The target is a DUF910 family protein from Lactobacillales.

Target sequence: MRTLYDVQQLLRRFGIYVYVGKRLWDIELMQIELKSLNDEGLIPNETYIAAVLVLKQEHRIEEGKEK

Starting antibody Fv, numbered sequentially along each chain: VH: EVQLVESGGGLVQPGRSLRLSCTASGFTLKTFVMSWVRQAPGKGLEWVAEIYLRLKTIHTEYAESVKGRFTISRDDSKSIVYLQMNSLRTEDTALYYCTRAQLRVTGEVRIYTMAMDVWGKGTTVTVSS VL: DIQMTQSPSSVSASVGDRVTITCRASQSVYLSLNWYQQKPGKAPKLLIYAASILQSGVPSRFSGSGSGTDFTLTISSLQPEDFASYFCQQYYGGIYTFGGGTKVEME

Backbone model:
């Protein structure tokens, strides 16, 4: 679990497709869906934490571009 | 009823400027993505620009063909979106539509998408010497 | 930019015909594709979003399919009100690109 692509592929396994086309919106929607999967016990907590760390880093990078 | 009404079109010479207005009613601009889309006579649709508010920050994007010449802006208190068109060229001749896009999500298979669900009737811009 | 190639540019058809329109993207847009209908002298109207989902109020004779680069709009039995132009539109990557359009005309 290292890239935004890896998180997207994880979500795809559960029928979740986040392709709004606005990077920050996509990242935030992915976080919401990951939390739901974790709360329902559908993914290991380790996997959830790793995926959220990727998304938080991508969010910081994208925010830097919009400043 | 949700409506978008464009105004400010007209006949202008190349190199001149025009400002288009899009007045929204039946909803507030808030987080909706507002766009301008143009259609040259007998031609297809071309996206021009978008504007949206997110986390208290205004975001804009432009088609490469208009970047540096056109500026999209909004006045939330009046529910108006503007398109300032500078250095107009004959290829800018078109019917200009204002559009609203909304984030959509489906039920069982959760697909997050963006679609232009409201269009105005358009305002005509003619650039001719 | 992602280019959208739409075909055919026009089709002559009769009421009751099955009409198929295709769009091809220069790179994957996944499911980020919409279809719009434009009747003469009118603004476009959203028909299908997310490649295959009908907008509210759109008749079931319209269907969309595809993902990635190849997409199809089908009208299973053409009605008199379906003579119009149809446009695909991608929105992946924050830039919007329309196909060149397909005019469906009465034979």
């Amino acid at each position: 679990m290292r890239t935004l692509y890896d998180v997207q592929q994880l979500l795809r396994r559960f029928g979740i497709y986040v392709y709004v086309g606005k990077r920050l919106w996509d990242i935030e929607l992915m976080q919401i869906e990951l939390k739901s999967l974790n709360d329902e016990g559908l993914i290991p907590n380790e996997t959830y934490i790793a995926a959220v760390l990727v998304l938080k880093q991508e969010h910081r990078i994208e925010e830097g571009k919009e400043k | 009823e949700v409506q978008l009404v464009e105004s400010g079109g007209g006949l202008v010479q190349p190199g001149r400027s025009l400002r288009l207005s899009c007045t929204a009613s039946g909803f507030t601009l808030k987080t909706f993505v507002m766009s301008w889309v143009r259609q040259a006579p007998g031609k297809g649709l071309e996206w021009v620009a978008e504007i949206y508010l997110r986390l208290k920050t205004i975001h804009t994007e432009y088609a490469e063909s208009v970047k540096g010449r056109f500026t999209i802006s909004r006045d939330d208190s009046k529910s108006i979106v503007y398109l300032q068109m500078n250095s107009l060229r004959t290829e800018d001749t078109a019917l200009y539509y204002c559009t609203r896009a909304q984030l959509r999500v489906t039920g069982e298979v959760r697909i997050y998408t963006m679609a232009m669900d409201v269009w105005g009737k358009g305002t005509t811009v003619t650039v001719s010497s | 930019d992602i280019q959208m190639t739409q075909s055919p540019s026009s089709v002559s058809a009769s009421v009751g015909d099955r009409v198929t329109i295709t769009c091809r993207a220069s790179q994957s847009v996944y499911l980020s594709l919409n279809w719009y209908q434009q009747k003469p002298g009118k603004a476009p109207k959203l028909l299908i979003y997310a490649a295959s989902i009908l907008q509210s109020g759109v008749p079931s004779r319209f269907s969309g399919s595809g993902s990635g680069t190849d997409f199809t709009l089908t009208i299973s039995s053409l009605q008199p009100e379906d003579f119009a132009s149809y446009f695909c539109q991608q929105y992946y990557g924050g830039i919007y690109t329309f196909g060149g359009g397909t005019k469906v005309e009465m034979e």

Every structure and binding effect here is a computed prediction, not a measurement.

Is heavy-chain Thr31Val plus Tyr52Leu harmful or helpful? Neither, apparently: predicted binding hardly moves. Position 31, in CDR-H1, makes no steady target contact either way. In CDR-H2, Tyr52 rests against target Lys22 and Trp25, while the smaller leucine keeps only Trp25. The starting design remains the parent, the best so far and the base for the next step.

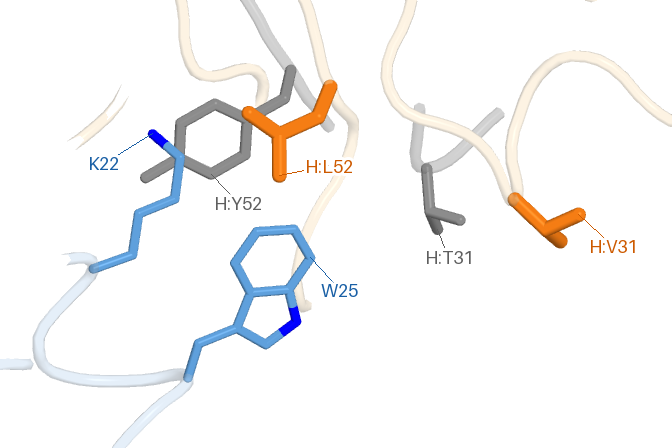
Heavy-chain Tyr52Leu and Thr31Val, with old side chains gray, new ones orange, and target Lys22 and Trp25 blue. These views use one predicted model apiece and draw its polar contacts as dashes; the text follows the consensus of the predictions, so the two can differ.

Suppose we swap in heavy-chain Leu55Lys and Leu103Ile. Would that be an upgrade for binding? Yes, a large predicted upgrade. Leu55 only grazes target Glu28, whereas lysine forms a salt bridge with it. In CDR-H3, residue 103 keeps target Val20 and trades Leu29 for Trp25. The new charge pair is a plausible cause, though neither swap is tested alone. Both carry forward.

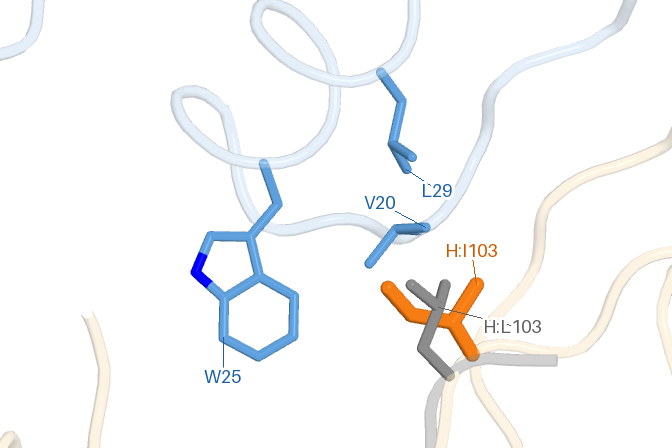
Heavy-chain Leu103Ile with target Val20, Trp25 and Leu29.

How does heavy-chain Glu50Gln plus Tyr52Lys fare against the parent? Far worse in the prediction, with no reliable placement on the target. In the parent, Glu50 pairs with target Lys22, and Tyr52 lies against Lys22 and Trp25. Removing the acid and adding a positive charge probably makes this patch unwelcoming to the target's lysine.

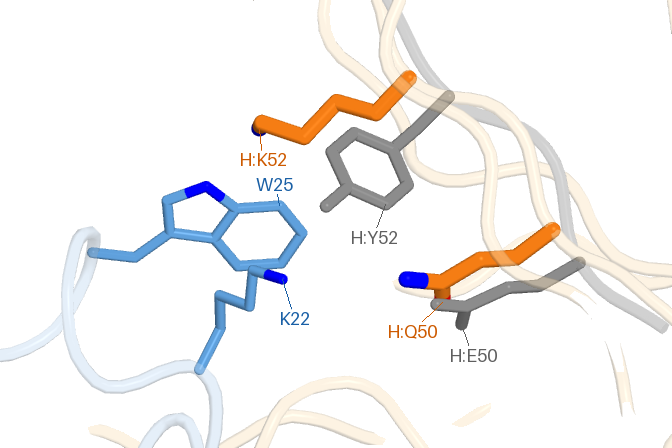
Heavy-chain Tyr52Lys and Glu50Gln with target Lys22 and Trp25.

Do heavy-chain Tyr52Ile and Arg110Trp help or harm? They harm predicted binding greatly, and leave the new contacts uncertain. The parent's Arg110, in CDR-H3, makes backbone hydrogen bonds with target Gly15 and Tyr17, touches Ile16 and forms a salt bridge with Glu33. Tryptophan cannot supply that charge, though losing the Tyr52 ring may also matter.

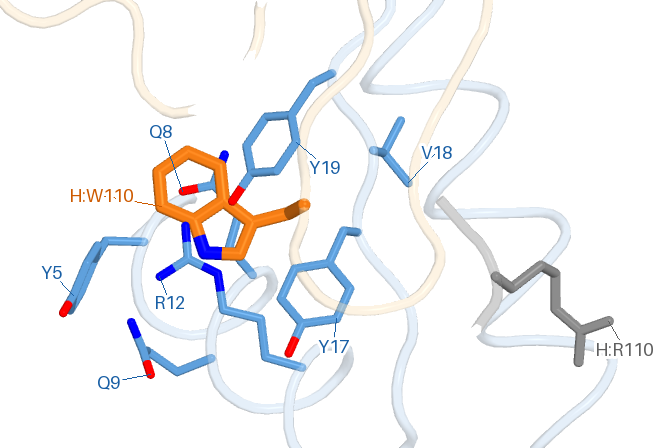
Heavy-chain Arg110Trp laid onto the parent's pose, with target residues including Arg12, Tyr17 and Tyr19.

Would heavy-chain Arg54Thr with Ile103Gln be an upgrade? No, a steep predicted downgrade, without a trustworthy bound arrangement. Threonine gives up the charge that Arg54 offers target Glu28, and glutamine puts a polar group where Ile103 meets target Val20 and Trp25. Either could be costly.

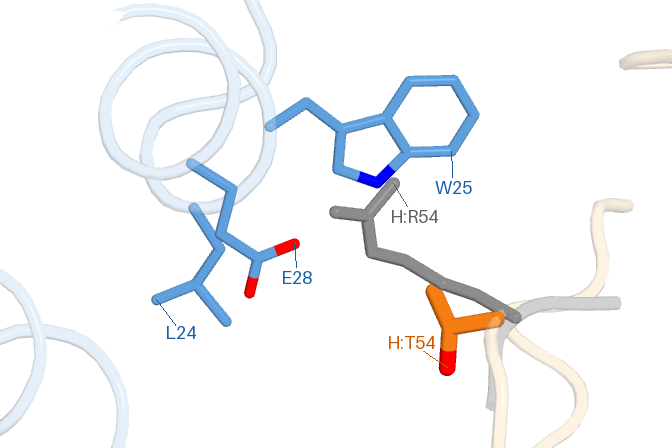
Heavy-chain Arg54Thr laid onto the parent's pose, with target Leu24, Trp25 and Glu28.

How does a variant with heavy-chain Arg54Glu and Val109Tyr plus light-chain Gly94Thr compare? It is predicted to fare far worse. Glu54 touches target Leu24 and Trp25 but sets a negative charge beside Glu28, likely turning attraction into repulsion. Tyr109 loses valine's contact with target Tyr17 and scarcely reaches Gly15, while light-chain residue 94 loses a faint touch on target Gly21.

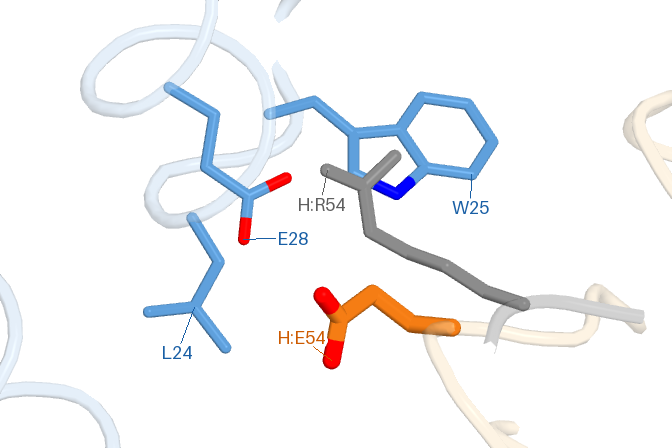
Heavy-chain Arg54Glu with target Leu24, Trp25 and Glu28.

Are light-chain Leu31Tyr, Ile53Ser and Tyr92Phe harmful or helpful? Helpful, the prediction says, so all three join the parent. Residue 31 shifts from target Tyr19 to Tyr17, and residue 92, which only brushed Gly21, now leans on Tyr19. Residue 53 still has no steady contact. Nearby, light-chain Tyr91 gains contact with target Gly21 and light-chain Gly93 makes a backbone hydrogen bond to it, suggesting that CDR-L3 sits more snugly.

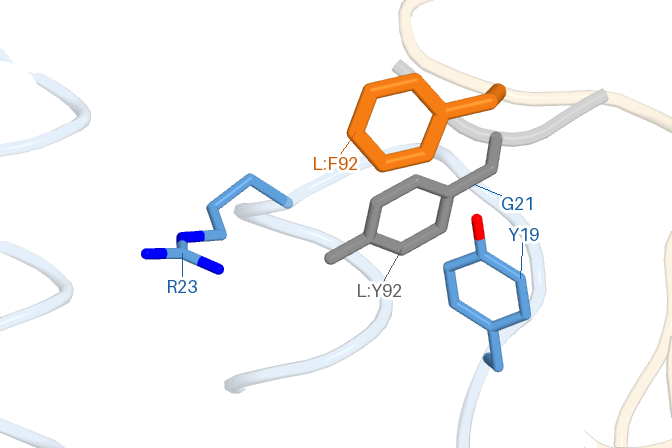
Light-chain Tyr92Phe with target Tyr19, Gly21 and Arg23.

Suppose the next step brings heavy-chain Arg110Tyr and light-chain Phe92Trp. Is that an upgrade? No, a large computed downgrade. Tyr110 keeps the backbone hydrogen bonds but loses the salt bridge to target Glu33. Trp92 adds contact with target Gly21, yet neighboring light-chain Tyr91 loses that contact and its hydrogen bond to Lys22. The gains seem unable to offset these losses.

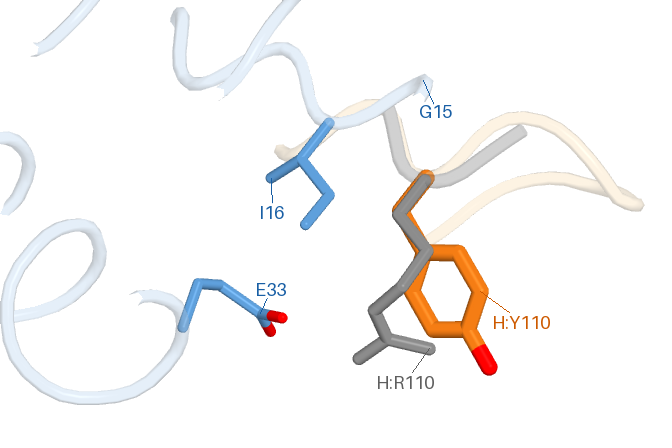
Heavy-chain Arg110Tyr with target Gly15, Ile16 and Glu33.

How does heavy-chain Arg54Tyr plus Thr113Val fare? Better, as modelled, and it becomes the parent. Tyr54 gives up a salt bridge but lies against target Leu24, Trp25 and Glu28, and hydrogen bonds to that glutamate. Residue 113 only skims target Tyr19 and Val20 in either form, but heavy-chain Tyr112 gains backbone hydrogen bonds to both. Position 54 evidently can do without a positive charge.

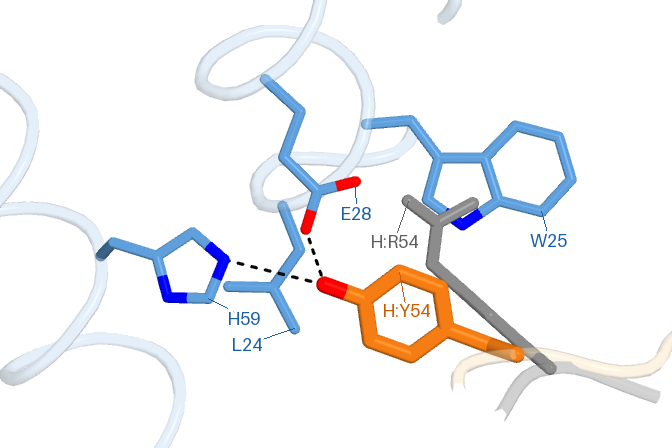
Heavy-chain Arg54Tyr with target Leu24, Trp25, Glu28 and His59.

Is heavy-chain Tyr54Leu with light-chain Tyr31Ile helpful or harmful? Very harmful, by prediction, and no dependable pose emerges. The swaps remove the ring beside target Trp25, its hydroxyl for Glu28, and the ring against target Tyr17. Hydrophobic character alone seems insufficient at one or both positions.

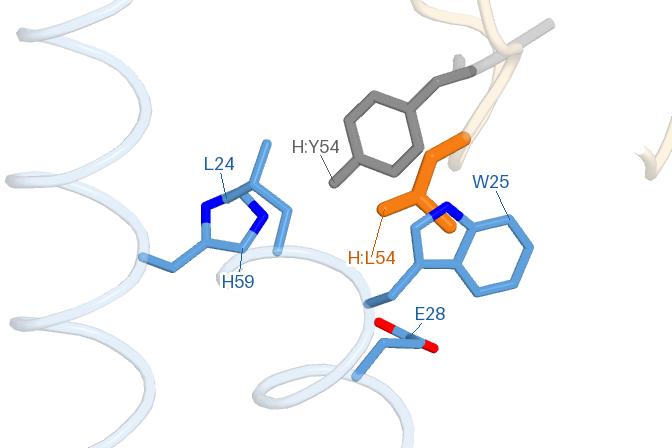
Heavy-chain Tyr54Leu with target Leu24, Trp25, Glu28 and His59.

Would swapping in heavy-chain Val109Tyr and Tyr112Ile improve binding? No, expected binding drops sharply, and the variant cannot be placed with confidence. The parent's Tyr112 pairs its backbone with target Tyr17, Tyr19 and Val20, nestles against Val18, Leu29 and Glu33, and hydrogen bonds to Glu33. Isoleucine lacks that reach and hydroxyl, although Tyr109 may share the blame.

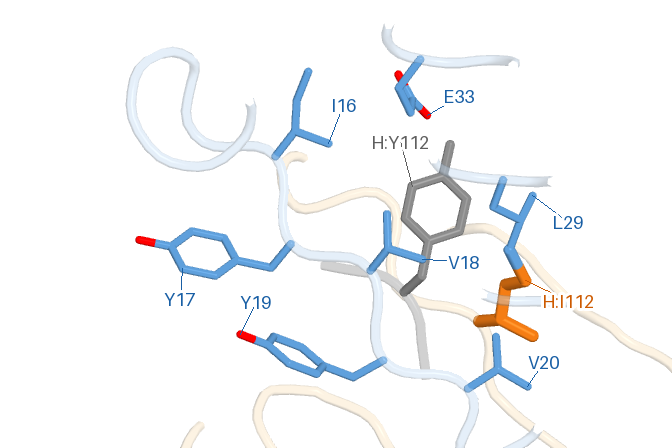
Heavy-chain Tyr112Ile with target Ile16 through Val20, Leu29 and Glu33.

How does heavy-chain Gln102Val plus light-chain Tyr30Glu fare? About equally in the prediction, so neither swap is kept. Residue 102 has no steady target contact in either form. Glu30 retains tyrosine's contact with target Tyr19, adding a hydrogen bond to it and a salt bridge to Arg12. Meanwhile, heavy-chain Tyr112 loses its backbone bond to target Val20, perhaps cancelling the gain.

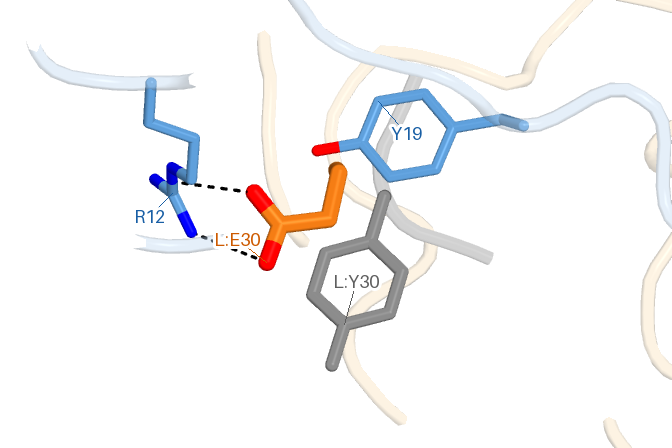
Light-chain Tyr30Glu with target Arg12 and Tyr19.

Do heavy-chain Arg110Lys and Ile111Thr with light-chain Gly93Pro harm or help? They harm modelled binding. Lys110 preserves the salt bridge to target Glu33, and Thr111 still touches target Tyr17. The visible loss is the backbone hydrogen bond from light-chain residue 93 to target Gly21. Proline, rigid and lacking an amide hydrogen, is a reasonable suspect, though this step cannot single it out.

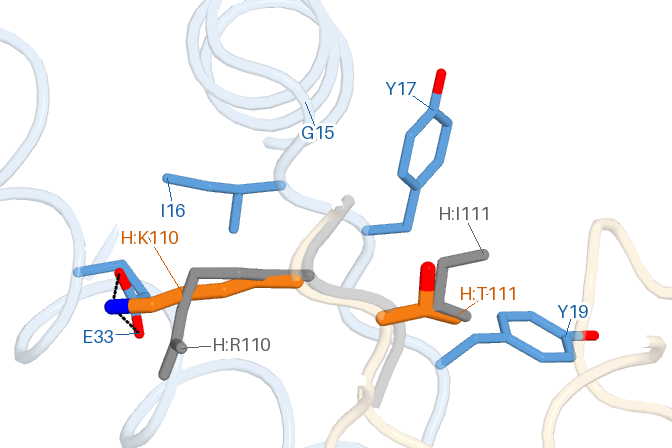
Heavy-chain Arg110Lys and Ile111Thr with target Gly15, Ile16, Tyr17, Tyr19 and Glu33.

Suppose we take heavy-chain Val109Asn and Met114Leu with light-chain Tyr30Arg. An upgrade? No, a predicted downgrade. Asn109 loosens contact with target Gly15 and Tyr17, and Leu114 keeps target Val20 but loses Trp25. Arg30 still meets target Tyr19 but brings a like charge close to Arg12. Each could contribute.

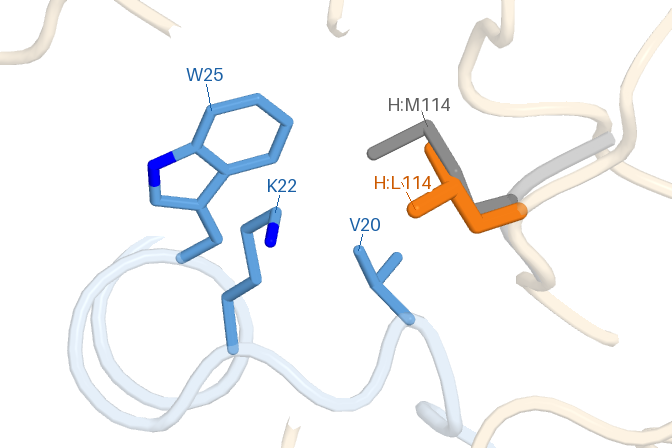
Heavy-chain Met114Leu with target Val20, Lys22 and Trp25.

How do heavy-chain Arg104Met and Val109Ile with light-chain Tyr30Glu compare with the parent? They are predicted to fare better, and all carry forward. Glu30 again bonds to target Arg12 and Tyr19, this time with no backbone bond lost elsewhere. Ile109 keeps valine's contacts with target Gly15 and Tyr17, and residue 104 has no steady contact before or after. Since Glu30 earlier belonged to a neutral step, its companions may matter, but the contacts do not reveal how.

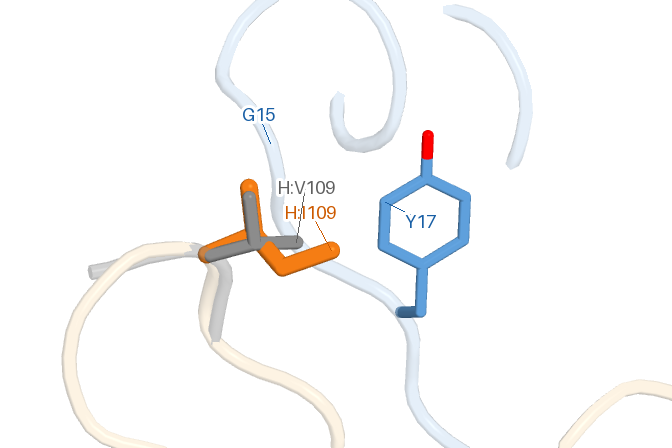
Heavy-chain Val109Ile with target Gly15 and Tyr17.

Are heavy-chain Arg110Tyr and Tyr112Phe with light-chain Ser32Ala harmful or helpful? Strongly harmful, the prediction suggests. Most backbone pairing survives, and Ala32 makes fuller contact with target Tyr19 than serine does. But target Glu33 loses both its salt bridge from residue 110 and its hydrogen bond from residue 112, the likeliest explanation.

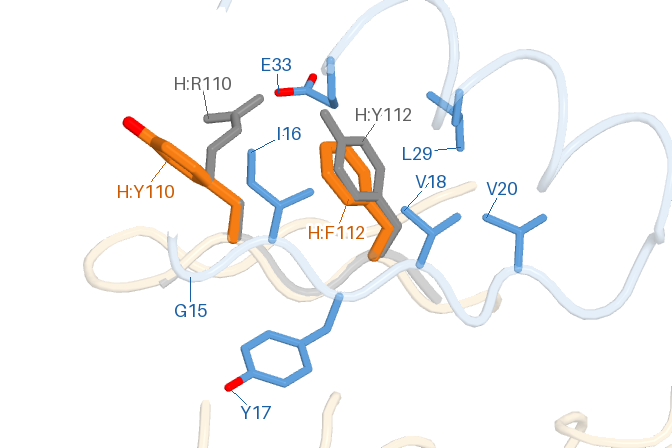
Heavy-chain Tyr112Phe and Arg110Tyr with target residues including Ile16, Val18, Leu29 and Glu33.

The best design overall is therefore the parent of that last step. It carries heavy-chain Arg54Tyr, Leu55Lys, Leu103Ile, Arg104Met, Val109Ile and Thr113Val, with light-chain Tyr30Glu, Leu31Tyr, Ile53Ser and Tyr92Phe. It is predicted to bind far better than the start, with a confidently modelled interface.

Final sequence: VH: EVQLVESGGGLVQPGRSLRLSCTASGFTLKTFVMSWVRQAPGKGLEWVAEIYLYKKTIHTEYAESVKGRFTISRDDSKSIVYLQMNSLRTEDTALYYCTRAQIMVTGEIRIYVMAMDVWGKGTTVTVSS VL: DIQMTQSPSSVSASVGDRVTITCRASQSVEYSLNWYQQKPGKAPKLLIYAASSLQSGVPSRFSGSGSGTDFTLTISSLQPEDFASYFCQQYFGGIYTFGGGTKVEME

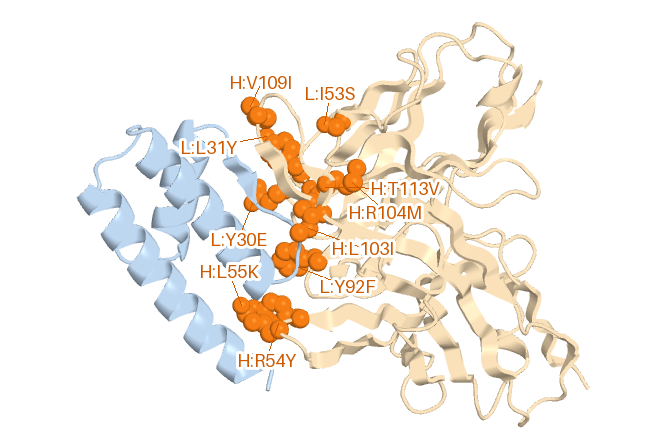
The final complex, with the target pale blue, the binder pale orange and side chains that differ from the start as orange spheres.

So what does this target want? The swaps all come in groups, so preferences at single positions are inferences. The predictions favor a CDR-H3 whose backbone pairs with the target between Gly15 and Val20, with a positive side chain at heavy-chain 110 and tyrosine at 112 both engaging target Glu33. Around them, they favor hydrophobic residues: isoleucine at heavy-chain 103, 109 and 111, and methionine at 114.

In CDR-H2, they favor heavy-chain Glu50 opposite target Lys22, Lys55 opposite target Glu28, and tyrosines at 52 and 54 against target Trp25, though leucine at 52 is tolerated in the starting design. They also favor aromatic rings at light-chain 31, 91 and 92, glycine at 93 and, less certainly, glutamate at 30 facing target Arg12.

The predictions argue against like charges beside target Arg12, Lys22 or Glu28, polar or aromatic replacements at heavy-chain 109, proline at light-chain 93, and swaps that deprive target Glu33 of its polar partners.